# An antibody Fv against a DUF2924 domain

The target is a DUF2924 domain-containing protein from a Planctomycetota bacterium. Its site combines a strand residue and a short stretch of helix with surrounding loops.

Target sequence: MATKKKSAGKRGRPTALTPGQVLERTFKGKALKLKVTEDGFVLDRKSYKSLTAAAKAATGYASISGTRFWMGNDAQGGAA

Starting Fv: VH: EVKLHQSGAELVNPGASVKISCKAPGYTFTYHWIEWVKQRPGHGLEWIGEILQKRTKKNYNEKFKDKATFTADTSSNTAYMQLSSLTSDDSAVYYCAKIPKMYWGQGTTVTVSS VL: DIELTQSPSSMYASLGERVTITCKASQDVGNMLNWFQQKPGKSPKTLIYHASKLADGVPSRFSGSGSGQDYSLIISSLEFEDMGIYYCLQDLMENQTFGGGTKLELK

Co-folded model of the target and the binder:
């Protein structure tokens, strides 16, 4: 079995996410849709390099955990 | 079921350091944040900080930045918190825990002698 | 940092009563709000995570509700073993914060 590794966990897309996937959540009554792309993420037609960058833009919180914000901190492989 | 096991109680002198261990299953240790929490006798819970070994990332509560240091040993699946320059205010039970669902260790009592 | 204010700080209740404990966040925490129970001499135990999700092994009399800045822990019918201290925690931010706790005592 080939070991397939994506080292996309630094500032980029976590390995549990695939391009084309949409992550949704509500914040302050506003529905937010984050689209996963090959090179990062798109929110409100703007590109971001990481989950945290998109979360900062969406909320204005400087110290937000983007992984927990977009993915709910559920126990998925790679704990993104 | 995730189980976290912490090192035993410590009785230490003021000014010394102590290092508390938290052993987790390799799966949990590698992929999840390990949280550190302080509870002084008769007080509530206080978040110290966290470590995510997979990404070599640590976050500290500002109050504890000069008090606590997190490390980890992947080969033994053990996270550590070192507390330095101990004073009586550091006498407490210290917990490790894992997010999400916050599975808790059994606690480590640190007593700083006066 | 996000402050969590729990109410009440302590209360007495009878067996079988419905108990509600609240946690108000200083800012919207996006349902990243968790509830723990701590019995005397024991480690905390997770009851509710992500505002409303019941943790494994926790009796169904416990539930969580709320959104935004206002969250509640509900015990539908109080039992003797429910005595203890209840804490909320937000983990939306990198710097996580606990509420001050609510001590629940039986009459």
């Amino acid at each position: 079995m080939a070991t397939k590794k994506k080292s996309a966990g630094k500032r980029g897309r976590p390995t549990a996410l695939t391009p084309g996937q949409v992550l949704e959540r509500t914040f302050k009554g506003k529905a937010l849709k984050l689209k996963v792309t090959e090179d990062g993420f798109v929110l409100d037609r703007k590109s971001y390099k990481s989950l945290t960058a998109a979360a900062k833009a969406a909320t204005g919180y400087a110290s937000i955990s983007g992984t927990r914000f977009w993915m709910g901190n559920d126990a998925q492989g790679g704990a993104a | 079921e995730v189980k976290l096991h912490q090192s035993g109680a410590e009785l230490v002198n003021p000014g010394a350091s102590v290092k508390i261990s938290c052993k987790a299953p390799g799966y949990t240790f590698t992929y999840h944040w390990i949280e550190w929490v302080k509870q002084r006798p008769g007080h509530g819970l206080e978040w110290i900080g966290e470590i995510l070994q997979k990404r070599t990332k640590k976050n500290y509560n500002e109050k504890f930045k000069d008090k606590a240091t997190f490390t980890a040993d992947t080969s033994s699946n053990t996270a550590y918190m070192q507390l330095s320059s101990l004073t009586s205010d550091d006498s407490a039970v210290y917990y490790c825990a894992k997010i999400p669902k916050m599975y808790w260790g059994q606690g480590t009592t640190v007593t700083v002698s006066s | 940092d996000i402050e969590l204010t729990q109410s009440p700080s302590s209360m007495y209740a009878s067996l079988g009563e419905r108990v509600t404990i609240t946690c108000k966040a200083s800012q919207d925490v996006g349902n990243m709000l968790n509830w723990f129970q701590q019995k005397p001499g024991k480690s905390p135990k997770t009851l509710i995570y992500h505002a409303s999700k019941l943790a494994d092994g926790v009796p169904s009399r416990f539930s969580g509700s709320g959104s935004g800045q206002d969250y509640s822990l509900i015990i539908s019918s109080l039992e003797f073993e429910d005595m203890g201290i209840y804490y909320c925690l937000q983990d939306l931010m990198e710097n996580q914060t606990f509420g001050g706790g609510t001590k629940l005592e039986l009459k």

None of these binders has been made or tested, so all structures and outcomes are computed. H: and L: mark the antibody's heavy and light chains, each numbered sequentially, and unprefixed residues belong to the target.

Initially, the light chain's CDR-L3 loop lies along Tyr61, Ser63, Ile64, Ser65, Arg68 and Phe69, while CDR-L1 reaches Phe27 and Lys28. H:Glu50 forms a salt bridge with Arg68. Each mutant is built on, and compared with, the current lead, beginning with this design.

## The light-chain loops and their neighbors

Do H:arginine 55 to glutamine, L:glycine 30 to tyrosine and L:aspartate 91 to methionine together loosen the binder's hold?

Result: Yes, the predicted hold is reduced. In the lead, L:Gly30 hydrogen-bonds through its backbone to Arg25, L:Asp91 sits against Arg68, and H:Arg55 has no steady partner. The mutant cannot be placed reliably, and no substitution can be singled out.

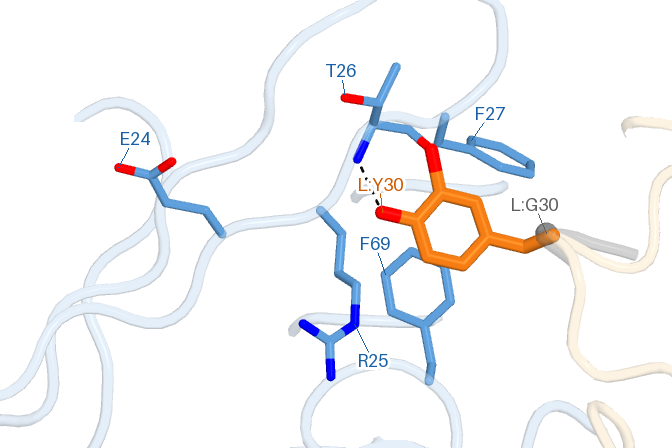
L:glycine 30 to tyrosine near Arg25, Phe27 and Phe69, with the old side chain gray, the new one orange and target residues blue. Each close-up shows one of several predicted models, with close polar atoms joined by dashes; only those that persist from model to model count as bonds in the text.

Is H:proline 100 to serine, with L:methionine 93 to tyrosine, worthwhile?

Result: Probably not; binding is predicted to fall sharply. H:Pro100 rests on Asp74, and L:Met93 fits against Tyr61, Ser63 and Ile64. No dependable pose emerges, perhaps because one loop loses rigidity or the other gains an awkward ring.

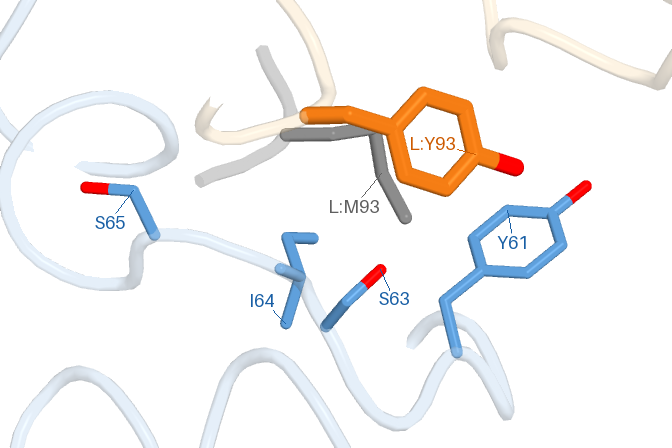
L:methionine 93 to tyrosine beside Tyr61, Ser63 and Ile64.

True or false: L:methionine 93 to phenylalanine leaves binding about equal.

Result: False; the mutant is predicted to bind worse. Its placement is uncertain, but this lone substitution suggests that flexible methionine suits the surface around Tyr61 and Ile64 better than a rigid ring.

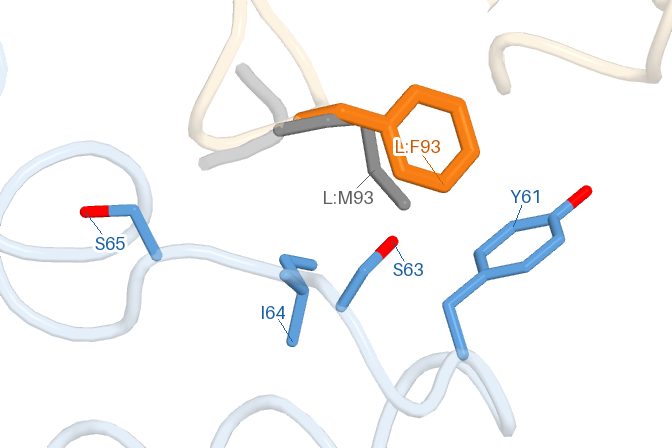
L:methionine 93 to phenylalanine beside Tyr61, Ser63 and Ile64.

What affinity change is expected from L:aspartate 28 to asparagine, L:glycine 30 to tyrosine and L:leucine 92 to phenylalanine?

Result: A large predicted decrease. L:Asp28 originally touches Phe27 and Lys28, while L:Leu92 nestles among Tyr61, Ile64 and Phe69. Two added rings may crowd this aromatic patch, though the mutant gives no trustworthy pose to check.

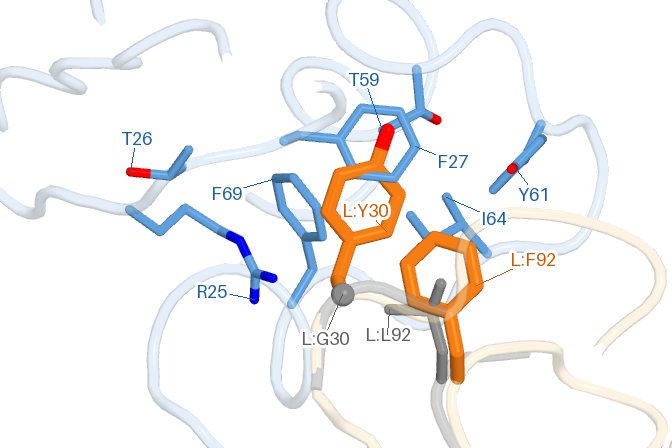
L:leucine 92 to phenylalanine and L:glycine 30 to tyrosine, overlaid on the lead's pose near Phe27, Tyr61 and Phe69.

Do L:glutamine 27 to alanine, L:glycine 30 to glutamine and L:methionine 32 to glutamine weaken the hold?

Result: No, the modelled hold is essentially unaffected. L:Ala27 still touches Tyr61, L:Gln30 trades the Arg25 bond for packing against Phe27 and Phe69, and L:Gln32 adds a hydrogen bond to the Arg68 backbone. L:Asp28 loses contact with Phe27 and Lys28, so gains and losses may cancel.

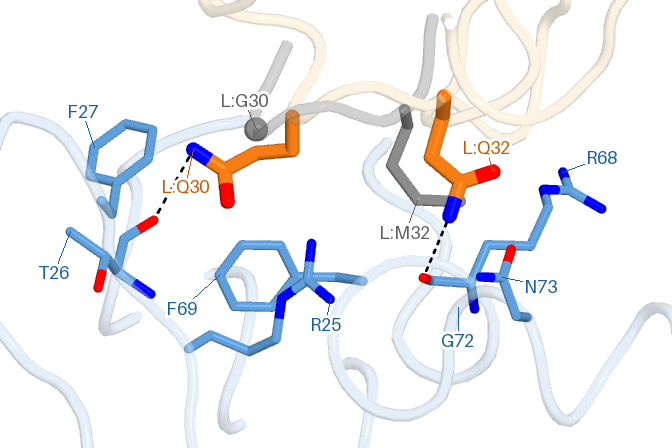
L:glycine 30 to glutamine and L:methionine 32 to glutamine near Phe27, Arg68 and Phe69.

Is L:aspartate 28 to asparagine worth making alone?

Result: Not for binding; little change is expected. The pose shifts and the Phe27 contact goes, but asparagine keeps the Lys28 contact and the backbone bond to Tyr61. A negative charge seems unnecessary here.

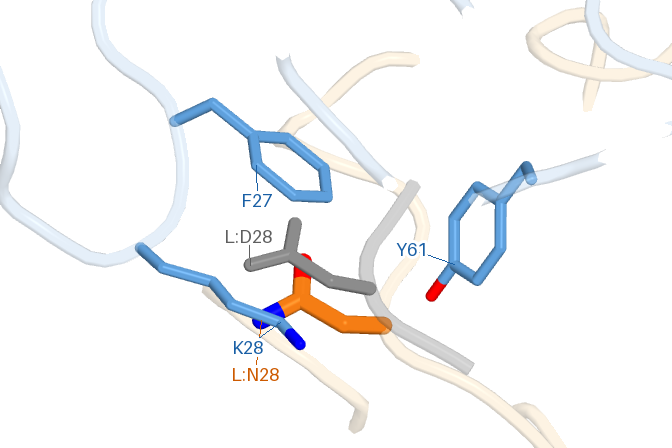
L:aspartate 28 to asparagine beside Phe27, Lys28 and Tyr61.

True or false: a mutant with L:aspartate 28 to tyrosine and L:lysine 53 to arginine binds about as well as the current lead.

Result: False; it is predicted to bind better and becomes the current lead. L:Tyr28 keeps aspartate's contacts and adds a hydrogen bond to the Lys28 backbone. As the pose shifts, L:Gln96 meets Arg68 and L:Gly30 releases Arg25. L:Arg53 has no steady partner, making tyrosine the likelier, though unproven, contributor.

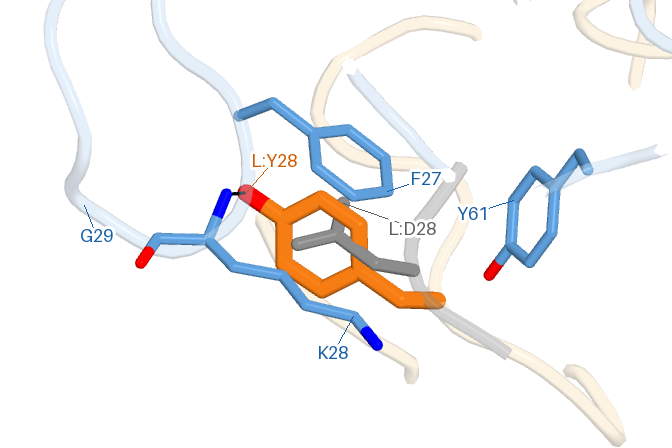
L:aspartate 28 to tyrosine beside Phe27, Lys28 and Tyr61.

## Around Ser63 and the aromatic patch

How is affinity expected to respond to H:leucine 52 to phenylalanine with L:glutamate 94 to phenylalanine?

Result: With a large predicted decrease. H:Leu52 has no steady target contact, whereas L:Glu94 pairs backbone to backbone with Ser63 and lies against Ser65. The mutant finds no convincing pose.

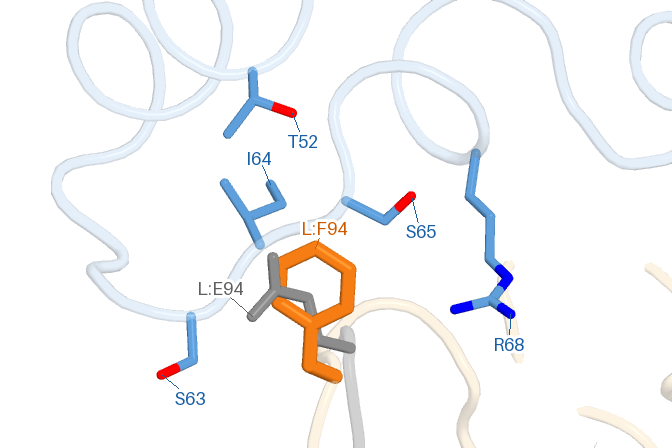
L:glutamate 94 to phenylalanine near Ser63, Ser65 and Arg68.

Does L:glutamate 94 to phenylalanine alone reduce the hold?

Result: Yes, the predicted hold is greatly reduced, again without a reliable pose. This substitution is enough to account for the previous loss. A bulky, nonpolar ring probably suits the small, polar serines poorly.

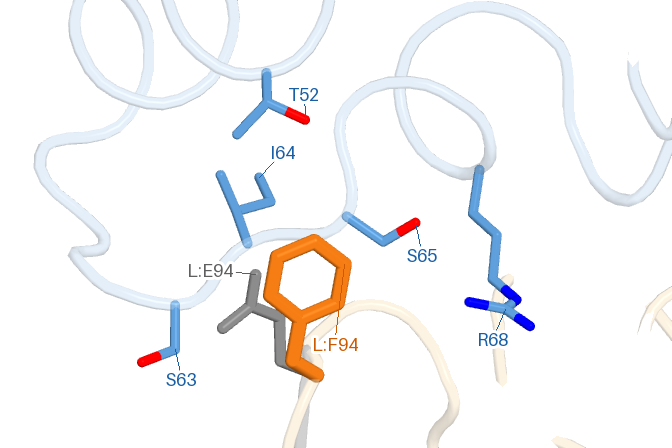
L:glutamate 94 to phenylalanine, made alone, near Ser63 and Ser65.

Would L:glycine 30 to methionine pay off?

Result: Probably not; a steep fall in binding is predicted. Glycine has no steady contact in this lead. Methionine reaches Phe27 and Phe69, but the pose moves, breaking the hydrogen bonds from L:Tyr28 to Lys28 and L:Asp91 to Asn73, and separating L:Gln96 from Arg68. Glutamine was tolerated here in a different background, so size alone is not the explanation.

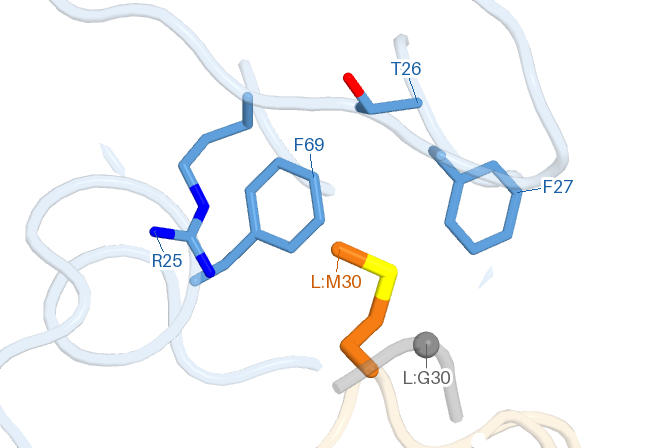
L:glycine 30 to methionine near Phe27 and Phe69.

True or false: H:leucine 52 to phenylalanine alone leaves binding about equal.

Result: True, according to the prediction. Neither side chain steadily touches the target.

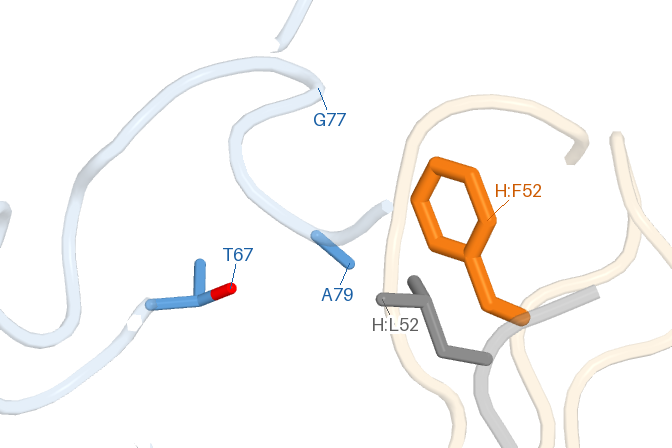
H:leucine 52 to phenylalanine with Thr67, Gly77 and Ala79.

What affinity change is expected from L:methionine 93 to phenylalanine in the current lead?

Result: A predicted decrease, as before. This time a shifted pose emerges, in which the ring keeps Tyr61, Ser63 and the backbone bond to Arg68 but loses Ile64. Its rigid shape may be the problem.

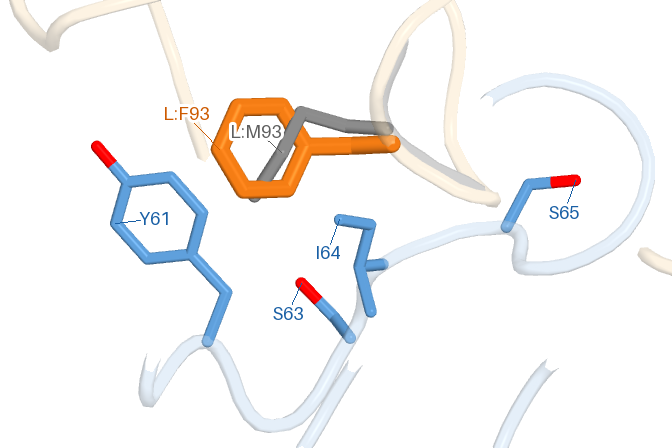
L:methionine 93 to phenylalanine among Tyr61, Ser63, Ile64 and Ser65.

## Both chains around Arg68

Does H:tryptophan 33 to glutamate loosen the hold?

Result: No, the predicted hold becomes firmer, and this mutant is now the current lead. Tryptophan lay against Thr67, while glutamate only grazes Arg68. The pose adjusts, giving L:Arg53 a salt bridge with Asp74 and breaking the L:Asp91 bond to Asn73. Less bulk, or negative charge near the arginine, may explain the gain.

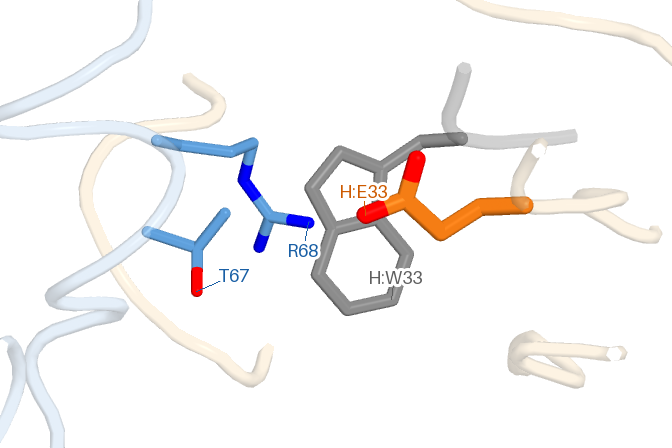
H:tryptophan 33 to glutamate near Thr67 and Arg68.

Is H:tyrosine 31 to lysine, with L:tyrosine 28 to aspartate, worthwhile?

Result: Not for binding, which is expected to stay about level. Neither residue at H:31 engages the target steadily, and L:Asp28 retains Phe27, Lys28 and Tyr61. L:Gly30 regains Arg25 while L:Met93 leaves Ser63. Tyrosine at L:28 thus seems dispensable in this background.

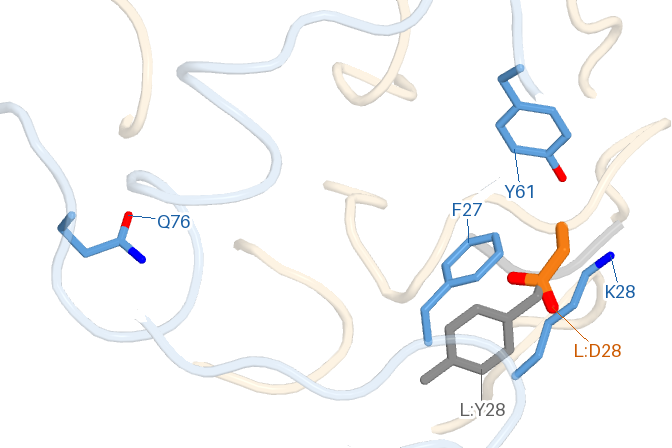
L:tyrosine 28 to aspartate beside Phe27, Lys28 and Tyr61.

True or false: L:aspartate 91 to asparagine with L:leucine 92 to phenylalanine leaves binding about equal.

Result: False; predicted binding is far worse, and the pose is unresolved. The pair removes a negative charge beside Arg68 and puts a ring where leucine fitted among Tyr61, Ile64 and Phe69. Either could be responsible.

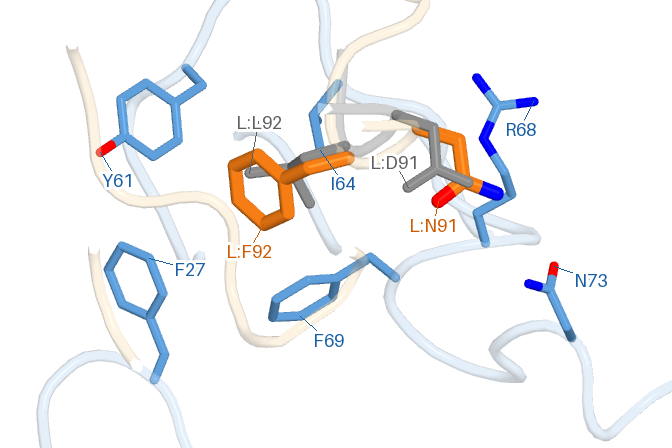
L:leucine 92 to phenylalanine and L:aspartate 91 to asparagine near Tyr61, Arg68 and Phe69.

What is expected of affinity after H:glutamate 33 to aspartate, L:leucine 92 to isoleucine and L:glutamine 96 to isoleucine?

Result: A predicted increase, making this the current lead. H:Asp33 has no steady contact, L:Ile92 keeps leucine's partners, and L:Ile96 lies against Arg68, as glutamine did. In the shifted pose, H:Ile99 meets Arg68, L:Met32 meets Phe69 and L:His50 meets Asn73. Closer packing plausibly helps, but the credit cannot be divided.

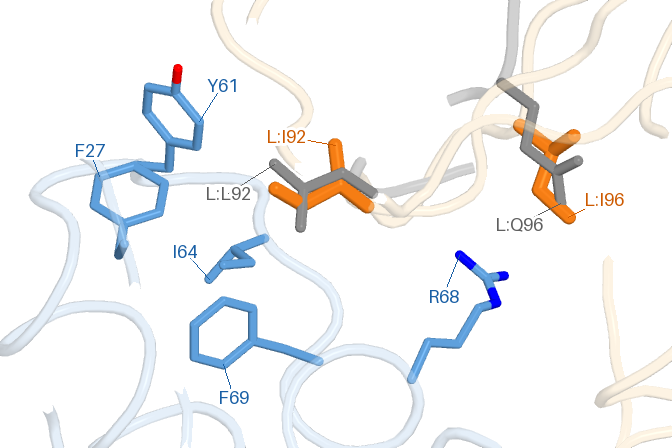
L:leucine 92 to isoleucine and L:glutamine 96 to isoleucine near Ile64, Arg68 and Phe69.

Do L:arginine 53 to lysine and L:glutamate 94 to glutamine weaken the hold?

Result: No, the computed hold is about the same. L:Arg53 has no steady partner in this lead, and lysine merely brushes Asp74. L:Gln94 preserves the backbone bonds to Ser63 and Arg68, suggesting that charge is optional there.

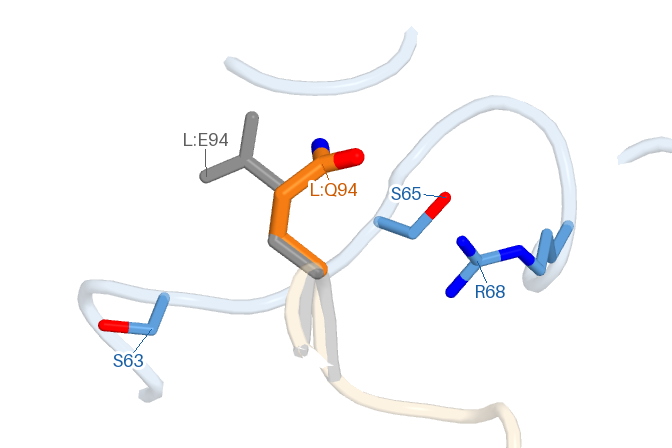
L:glutamate 94 to glutamine near Ser63, Ser65 and Arg68.

## What this target wants

The best design carries H:Asp33, L:Tyr28, L:Arg53, L:Ile92 and L:Ile96. It is predicted to bind far better than the starting Fv, with a confidently modelled interface.

Final Fv: VH: EVKLHQSGAELVNPGASVKISCKAPGYTFTYHDIEWVKQRPGHGLEWIGEILQKRTKKNYNEKFKDKATFTADTSSNTAYMQLSSLTSDDSAVYYCAKIPKMYWGQGTTVTVSS VL: DIELTQSPSSMYASLGERVTITCKASQYVGNMLNWFQQKPGKSPKTLIYHASRLADGVPSRFSGSGSGQDYSLIISSLEFEDMGIYYCLQDIMENITFGGGTKLELK

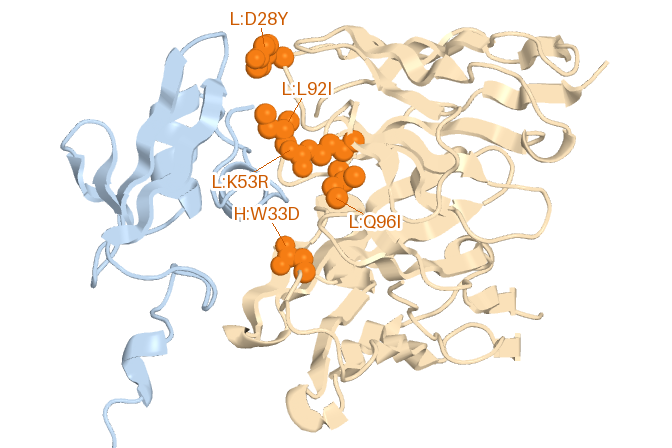
The whole final complex, target pale blue and binder pale orange, with side chains that differ from the start as orange spheres.

The predictions favor surrounding Arg68 with acidic and nonpolar partners. H:Glu35 and H:Glu50 form salt bridges with it, while L:Asp91, L:Met32, L:Ile96 and H:Ile99 pack against it. Nearby, H:33 does better with an acidic residue than with tryptophan.

CDR-L3 carries much of the interface, hydrogen-bonding through its backbone to Ser63, Ser65 and Arg68. The models favor a branched aliphatic residue at L:92, flexible methionine at L:93, and polar glutamate or glutamine at L:94. Beside Phe27 and Lys28, L:28 accepts tyrosine, aspartate or asparagine, while glycine is the safest choice at L:30.

The predictions argue against phenylalanine at L:93 or L:94 and methionine at L:30. Rings at L:30 or L:92 and replacements for L:Asp91 also warrant caution, although they appear only alongside other substitutions.